# Design review: a nanobody against a PhiG domain protein

The target was a bacterial DAPG hydrolase PhiG domain-containing protein.

Target sequence: MKPRLLPERPHVGPLKSIDTARTTQTRTPHGQIVLTIEHETIKGVTPPMLQWWFEHIGDTMEHQGKSYPRYLLWHPRDHIHWALARPSPLGGARQGASFRIVEAFGANPAYLVDSVEYVEKLDEEGISLVRRELGMEIFRLEHRFGQVPGGASYRSRMAVGVASGWAGRWFNRLVLPRLFTDAMGAAWLTHNVEEVGLFEHLLPPLYPAVQMGAGAGA

Starting nanobody, numbered sequentially along the chain: EVQLLESGGGEVQPGGSLRLSCAASGFTVSTSFMSWYRQAPGKQREWVSIISPSGYTHYAESVKGRFTISRDNAKNTLYLQMSSLRAEDTAVYYCARNFTFGGFAGGPDFAYWGQGTLVTVKP

The two are predicted to dock like this:
């Protein structure tokens, strides 16, 4: 099935407001655009559950008696398609894999993403998604997980732009802001706060049920 | 060298149909964000439709349900099927390869443009 904008899925919980998180949008000295989010605590979730989610994101789940791709329930409005573009040497959607991610922030076609990103890190400490072109890093998205009272901490950092080189600095300062605008950045911040905020509704009921089923079926 | 060559424009009565074609060279259509834009006389160029590398499509509200973007990867060609045409659809239609950075679709400022093809819908 070709990816396309789908009807909004039934929500698994309320979408958190951007105001629940502390966010920044800044530049590096080299001119990369940097977006950060200190998310509100994800209640009842642990770092191993977050690692598990990303390793099994290509699966389905039940919601209100119907089966959905997990990716489409994770953000019921903005997510369009996820695929395992290249499996990890360890198998599946693990560190070393590449993910194909299709989404539109705010369901706005001006903020369409269709990207293949390399999973540089995926463990209980976080996930790092990277894209390189011609040997140069041009995109990096990092999420870091931590254990806190009552749940998990989750910190996000996205860097857009050429990471090094004189020509890269010039490109980042003069061209990049017209390609990745402040409005698009603001839309991503809202999008990411919303999707991360749903983990407390997605993971606690899903993680124990799958673990129980897997143990019973062995 | 990137080249985009539009064809298929012409005059049509209201309610009629036209199919625009855009033959591309110097890059692969199926791995690019590709768009159609249009510019009516005296107006700014406006976005009409987009197709992503994975085949995701979207349309401006004014054309949704009447226009269909598609591509033929074997011919490296982009299409815009237009139906139920109205006088306000009269414009020069441009094929564009979005200038993207990473997986993000880019806007019109740095796109590679074709020469345009005129579509005239009679009053």
């Amino acid at each position: 099935m070709k990816p396309r904008l789908l009807p909004e899925r039934p929500h698994v919980g309320p979408l958190k407001s951007i105001d629940t998180a502390r966010t920044t949008q800044t530049r590096t000295p080299h001119g990369q655009i940097v977006l950060t989010i200190e998310h509100e605590t994800i209640k009842g979730v642990t770092p191993p559950m977050l690692q598990w989610w990303f390793e099994h994101i290509g699966d389905t789940m039940e919601h209100q008696g119907k089966s959905y791709p997990r990716y489409l329930l994770w953000h019921p409005r903005d997510h369009i398609h996820w695929a395992l573009a290249r499996p990890s040497p360890l198998g599946g959607a693990r560190q070393g894999a590449s993910f194909r991610i299709v989404e539109a922030f705010g369901a706005n076609p001006a903020y369409l993403v269709d990207s293949v990103e390399y999973v540089e890190k995926l463990d209980e400490e976080g996930i790092s998604l990277v894209r390189r072109e011609l040997g140069m890093e041009i995109f990096r998205l990092e999420h870091r997980f931590g254990q806190v009272p009552g749940g998990a901490s989750y910190r996000s950092r996205m860097a857009v732009g050429v990471a090094s080189g004189w020509a890269g600095r010039w490109f980042n300062r003069l061209v990049l802001p017209r390609l990745f605008t402040d409005a698009m950045g603001a839309a991503w911040l809202t999008h990411n706060v919303e999707e991360v905020g749903l983990f407390e509704h997605l993971l606690p009921p899903l993680y124990p049920a799958v673990q129980m089923g897997a143990g019973a079926g062995a | 060298e990137v080249q985009l060559l539009e064809s298929g424009g012409g005059e049509v009565q209201p309610g009629g149909s036209l199919r625009l074609s855009c033959a591309a060279s110097g890059f692969t259509v199926s791995t690019s964000f590709m768009s159609w834009y249009r510019q009516a006389p005296g107006k700014q160029r406006e976005w009409v439709s987009i197709i992503s590398p994975s085949g995701y499509t979207h349309y401006a509200e004014s054309v949704k349900g009447r226009f269909t973007i598609s591509r033929d990867n074997a011919k490296n060609t982009l299409y815009l099927q237009m139906s139920s045409l109205r006088a306000e659809d009269t414009a020069v239609y441009y094929c564009a390869r979005n200038f993207t950075f990473g997986g993000f679709a880019g806007g019109p400022d740095f796109a590679y443009w074709g020469q345009g093809t005129l579509v005239t819908v009679k009053p």

All structures and changes in binding came from computation, not measurement.

## Round 1: serine 52 to threonine

With serine 52 changed to threonine, binding was expected to decrease relative to the parent sequence. In CDR2, Ser52 hydrogen-bonded to the target's Asp114. Threonine kept that bond and also touched target Leu112, so the contacts did not explain the decline. Serine stayed.

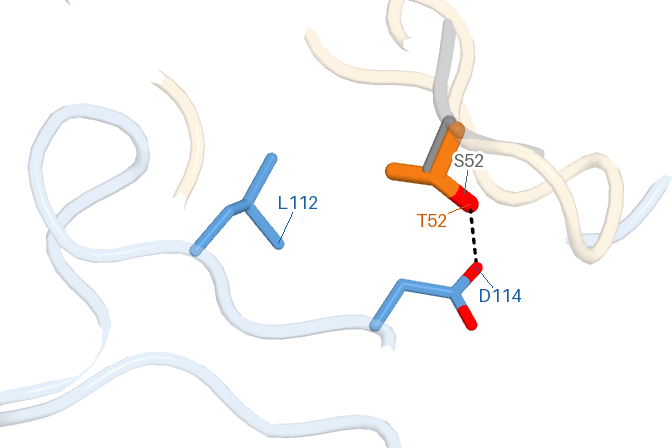
Serine 52 (gray) to threonine (orange), with target Leu112 and Asp114 in blue. These views use one predicted model apiece and draw its polar contacts as dashes; some don't hold up in repeat predictions, and the text doesn't count them.

## Round 2: serine 54 to arginine

Mutating serine 54 to arginine was predicted to reduce affinity sharply, and the change was dropped. This CDR2 serine had hydrogen-bonded to target Asp114 through both backbone and side chain. The variant could not be placed reliably; despite its complementary charge, arginine was probably too long to replace the hydroxyl.

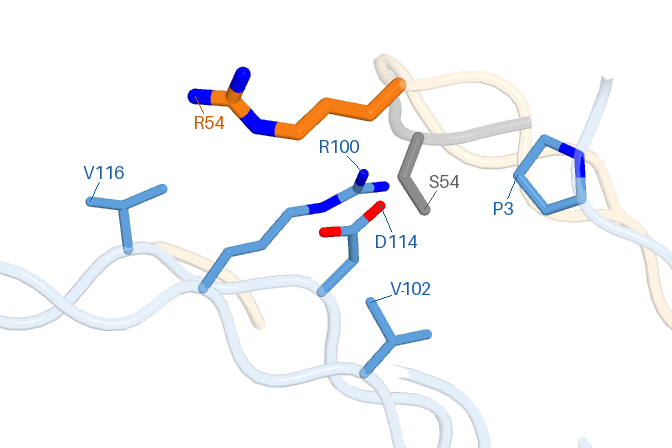
Serine 54 to arginine, with target Pro3, Arg100 and Asp114.

## Round 3: phenylalanine 101 to isoleucine

The phenylalanine 101 to isoleucine variant was modelled as binding far less tightly than the parent sequence. From CDR3, Phe101 had contacted a largely hydrophobic target patch comprising Ile138, Val160, Gly161, Val162, Phe171 and Leu176. No dependable complex emerged, plausibly because a smaller, branched side chain could not span that surface. Phenylalanine was retained.

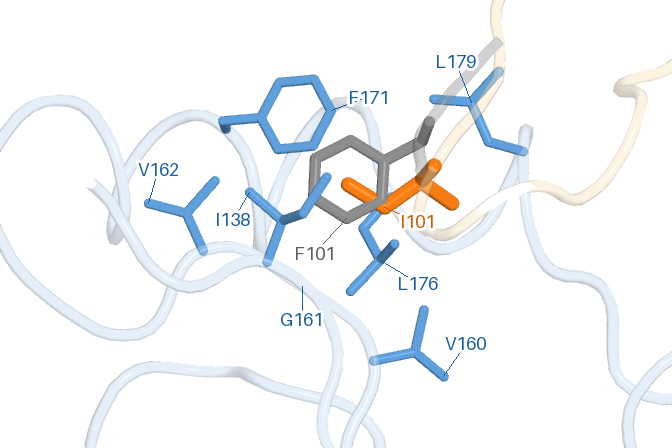
Phenylalanine 101 to isoleucine, with target Ile138, Val160, Val162, Phe171 and Leu176.

## Round 4: glycine 103 to tryptophan

According to the model, mutating glycine 103 to tryptophan likely diminished binding greatly. Gly103 in CDR3 had formed a backbone-to-backbone hydrogen bond with target Asp114. The variant's placement was uncertain, but a bulky indole may have kept the two backbones apart. The mutation was discarded.

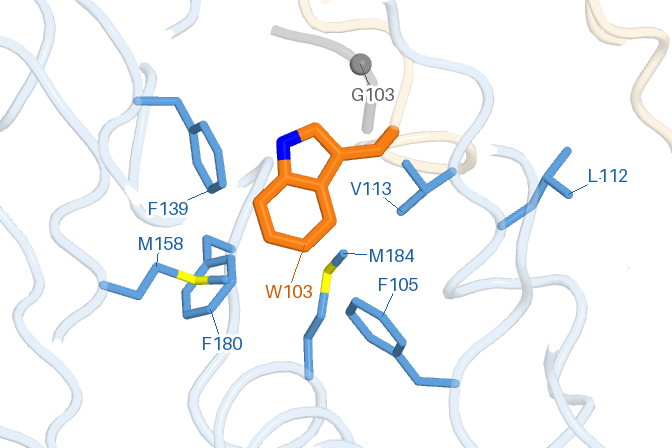
Glycine 103 to tryptophan, with target Phe105, Val113, Phe139 and Phe180.

## Round 5: phenylalanine 99 to leucine

Once phenylalanine 99 was changed to leucine, expected binding fell far below that of the parent sequence. This CDR3 ring had rested against Phe171 and Leu179 in a helical part of the target. Leucine gave no trustworthy structure, suggesting that hydrophobicity without the ring's reach was insufficient. Phe99 remained.

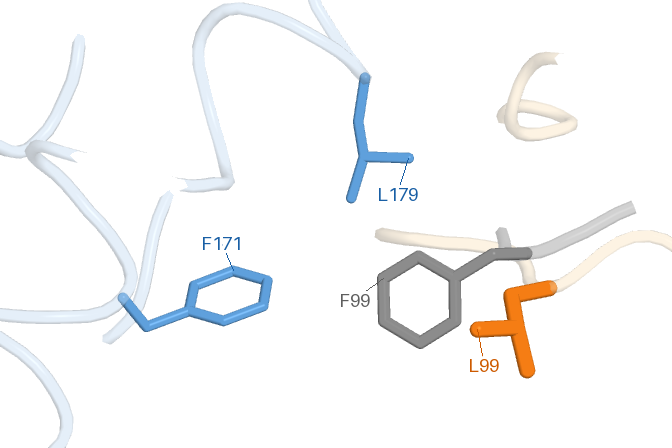
Phenylalanine 99 to leucine, with target Phe171 and Leu179.

## Round 6: phenylalanine 110 to tyrosine

Changing phenylalanine 110 to tyrosine cut predicted affinity steeply, so the parent sequence stood. Phe110 in CDR3 had lain against target Val175 and Arg178. The added hydroxyl may have been poorly accommodated, although without a reliable model of the complex the cause remained unclear.

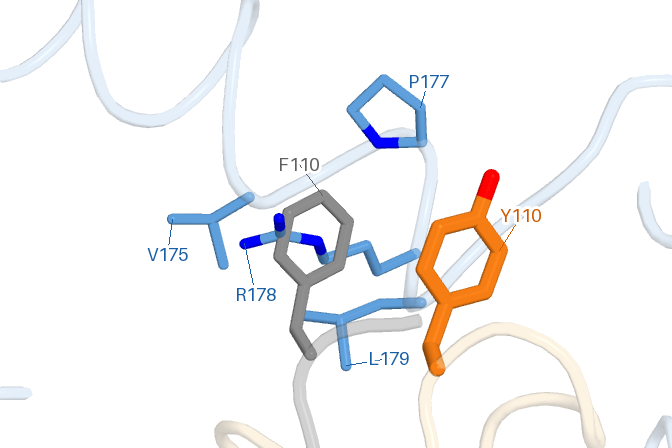
Phenylalanine 110 to tyrosine, with target Val175, Pro177, Arg178 and Leu179.

## Round 7: phenylalanine 33 to tyrosine

The phenylalanine 33 to tyrosine variant was predicted to bind much less tightly and was set aside. In CDR1, Phe33 had touched target Leu112 and Asp114, the residues that also paired with the CDR3 backbone. No convincing binding mode was found; perhaps the hydroxyl crowded that closely fitted region.

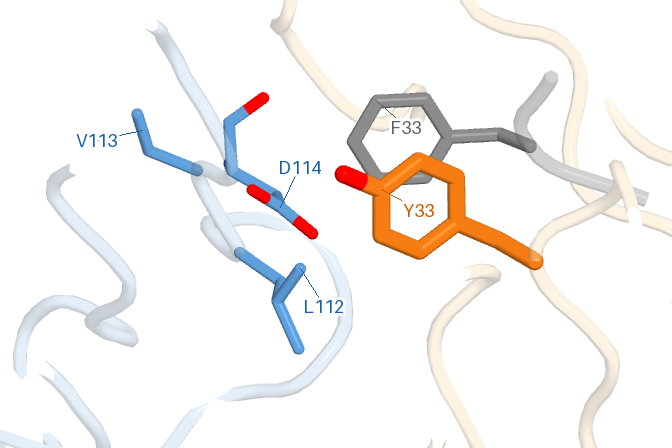
Phenylalanine 33 to tyrosine, with target Leu112, Val113 and Asp114.

## Round 8: phenylalanine 110 to tryptophan

By the model's account, mutating phenylalanine 110 to tryptophan likely weakened binding. The indole preserved the contacts with target Val175 and Arg178 and added Leu179, leaving no evident reason for the loss. It fared less badly than tyrosine, so size alone could not explain this position's preference. Phenylalanine was kept.

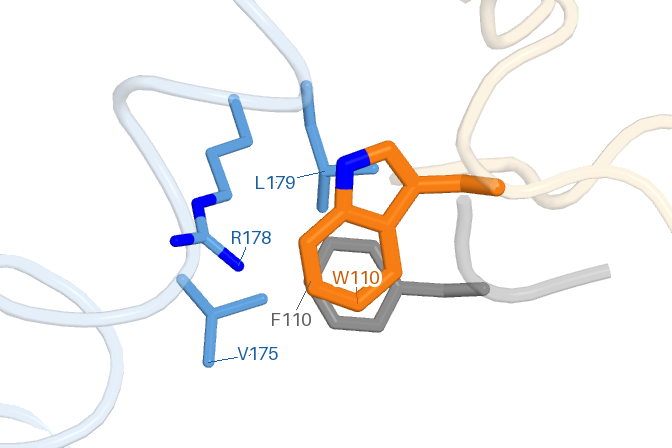
Phenylalanine 110 to tryptophan, with target Val175, Arg178 and Leu179.

## Round 9: serine 52 to isoleucine and phenylalanine 99 to tryptophan

With serine 52 changed to isoleucine and phenylalanine 99 to tryptophan, binding was expected to drop severely. Isoleucine removed a hydroxyl that had bonded to target Asp114, while tryptophan enlarged the ring facing target Phe171 and Leu179. The resulting geometry was uncertain, and either mutation or both could have been responsible. Neither went forward.

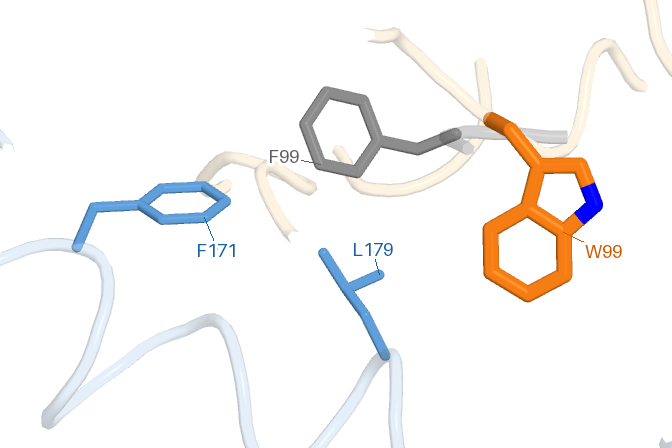
Phenylalanine 99 to tryptophan, overlaid on the parent's pose, with target Phe171 and Leu179.

## Round 10: glycine 102 to alanine

Mutating glycine 102 to alanine was predicted to boost affinity. This CDR3 glycine had only grazed target Arg131 and Ile138. Alanine settled against Ile138, and the binder's Phe104 gained contact with target Phe105. The methyl group probably filled a small gap or steadied the loop. This variant became the parent sequence.

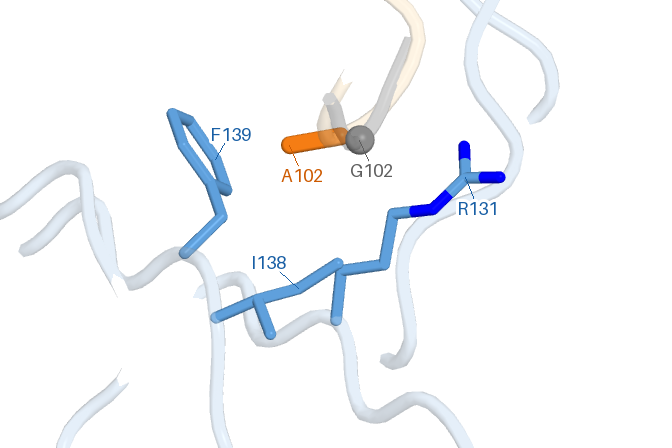
Glycine 102 to alanine, with target Arg131, Ile138 and Phe139.

## Round 11: alanine 102 to serine

The alanine 102 to serine variant was computed to bind far less tightly than the new parent sequence. Both side chains touched target Ile138, so contacts alone did not account for the difference. Placing a hydroxyl against a nonpolar surface may have carried a desolvation cost. Alanine stayed.

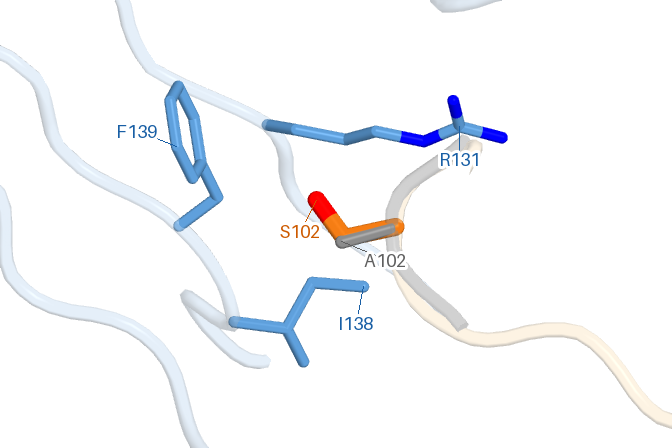
Alanine 102 to serine, with target Arg131, Ile138 and Phe139.

## Round 12: phenylalanine 104 to tryptophan

The model indicated that changing phenylalanine 104 to tryptophan likely caused a large loss of binding. This CDR3 ring had occupied a hydrophobic pocket formed by target Phe105, Val113, Phe139, Val160, Phe180 and Met184. The variant lacked a credible placement, consistent with a pocket too tight for indole, and was dropped.

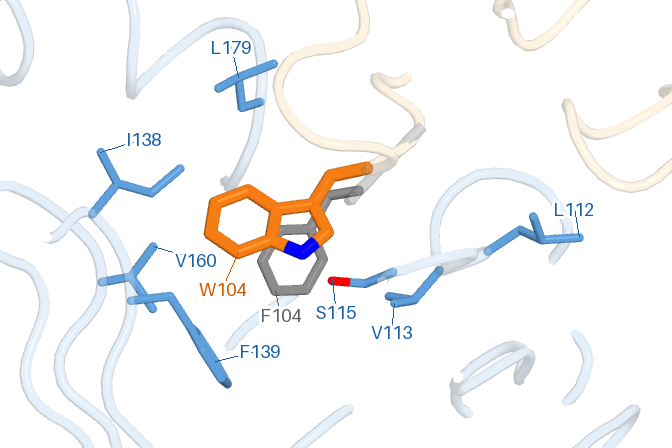
Phenylalanine 104 to tryptophan, with target Val113, Ile138, Phe139 and Val160.

## Round 13: glycine 107 to proline

Once glycine 107 was changed to proline, binding was expected to increase over the parent sequence. Gly107 in CDR3 had made no consistent contact, whereas proline met target Leu179 and may also have stiffened the loop. The gain came even though binder Tyr56, Phe99 and Phe104 lost contact with target Arg4, Phe171 and Val160, respectively. Pro107 was carried forward alongside Ala102.

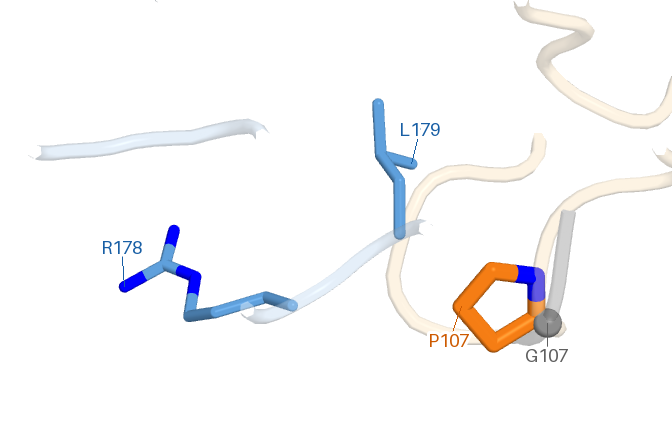
Glycine 107 to proline, with target Arg178 and Leu179.

## Round 14: serine 52 to threonine

Introducing serine 52 to threonine into the updated parent sequence reduced predicted affinity. As in round 1, threonine maintained the hydrogen bond to target Asp114 and reached target Leu112. The repeat suggested that branching was unfavorable here, though the contacts revealed no cause. Serine was again retained.

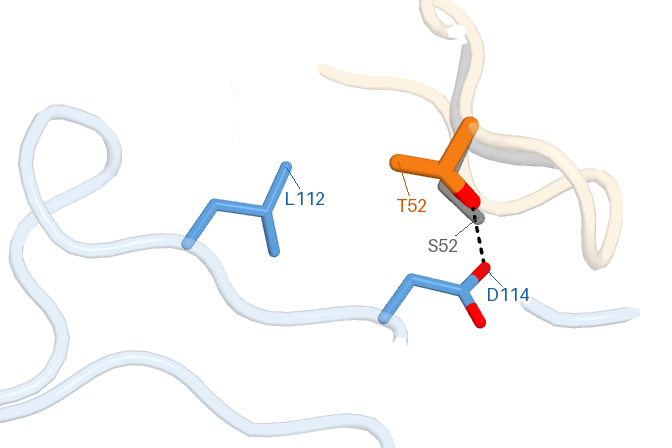
Serine 52 to threonine, with target Leu112 and Asp114.

## Round 15: histidine 58 to phenylalanine and threonine 100 to serine

The variant combining histidine 58 to phenylalanine with threonine 100 to serine was predicted to bind more tightly than the parent sequence. In CDR2, His58 had touched target Leu5 and Pro109; phenylalanine added Ile80 and Leu112, a nonpolar setting suited to its ring. Position 100 in CDR3 made no persistent contact before or after.

Nearby, binder Tyr56 gained contacts with target Pro3 and Arg4 and a hydrogen bond to His81, but left Leu112, while binder Ser54 stopped packing against target Arg100. Phe58 offered a plausible explanation, but neither mutation was tested alone, so credit could not be assigned. Both were adopted.

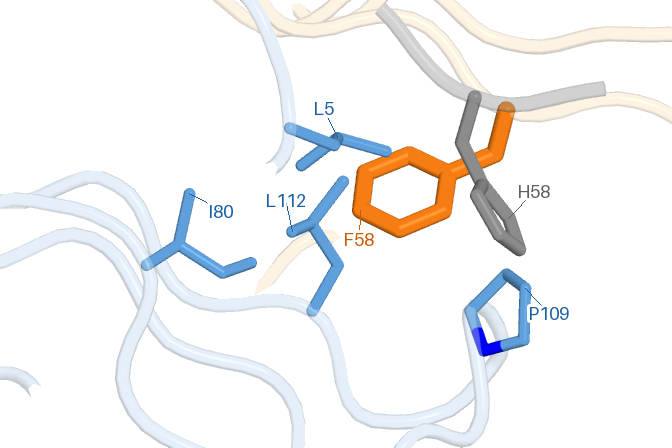
Histidine 58 to phenylalanine, with target Leu5, Ile80, Pro109 and Leu112.

## Round 16: phenylalanine 101 to serine

Judging from the model, mutating phenylalanine 101 to serine likely diminished binding drastically. No reliable complex was obtained, and a small polar residue presumably could not cover the target patch around Ile138, Val160 and Phe171. Together with round 3, this pointed to a need for a broad hydrophobic ring. Phe101 stayed.

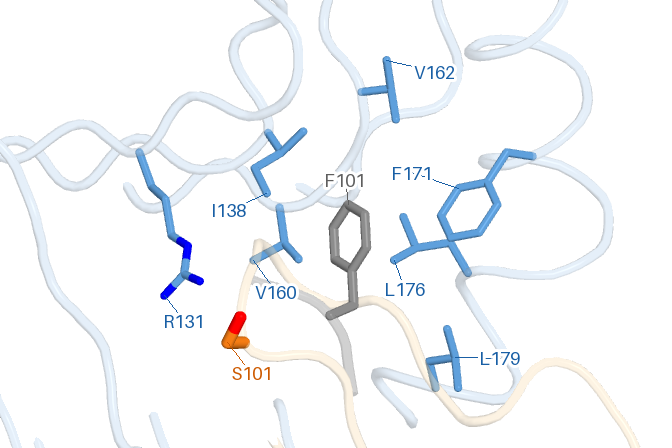
Phenylalanine 101 to serine, overlaid on the parent's pose, with target Ile138, Val160, Val162 and Phe171.

## The resulting design

The best design came from round 15 and carried histidine 58 to phenylalanine, threonine 100 to serine, glycine 102 to alanine and glycine 107 to proline. It was predicted to bind far better than the starting nanobody, with a confidently modelled interface.

Final sequence: EVQLLESGGGEVQPGGSLRLSCAASGFTVSTSFMSWYRQAPGKQREWVSIISPSGYTFYAESVKGRFTISRDNAKNTLYLQMSSLRAEDTAVYYCARNFSFAGFAGPPDFAYWGQGTLVTVKP

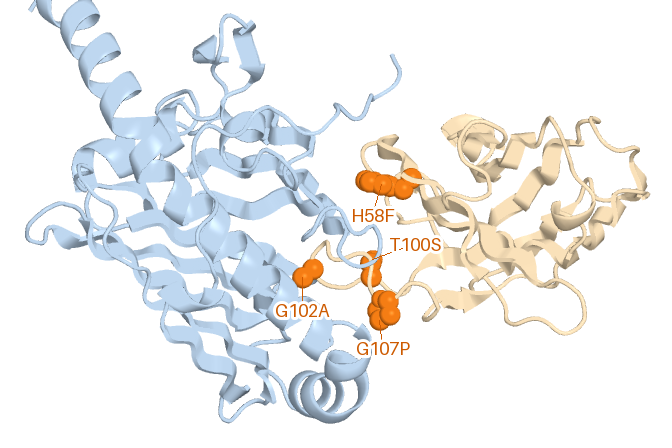
The whole final complex, with the target pale blue, the binder pale orange and the mutated side chains as orange spheres.

## What the target wanted from a binder

The predictions favored phenylalanine at binder positions 101 and 104, against the target's hydrophobic strands and helices, supported by phenylalanines at 33, 99 and 110. Every replacement tried at these positions fared worse, even conservative ones.

They also favored small residues around target Asp114. Binder Ser52 and Ser54 supplied hydroxyls to it, while the backbones of binder Gly103 and Ala105 bonded to target Asp114 and Leu112, respectively. Branching at 52 and bulk at 54 or 103 were disfavored.

Predicted gains accompanied modest nonpolar additions beside this core: Ala102 against target Ile138, Pro107 against target Leu179, and Phe58, tested only with Ser100, sharing target Leu5 and Ile80 with binder Tyr56. The predictions argued against adding hydroxyls at binder positions 33, 102 or 110, resizing the anchoring rings, or treating an extra contact as sufficient evidence of improvement.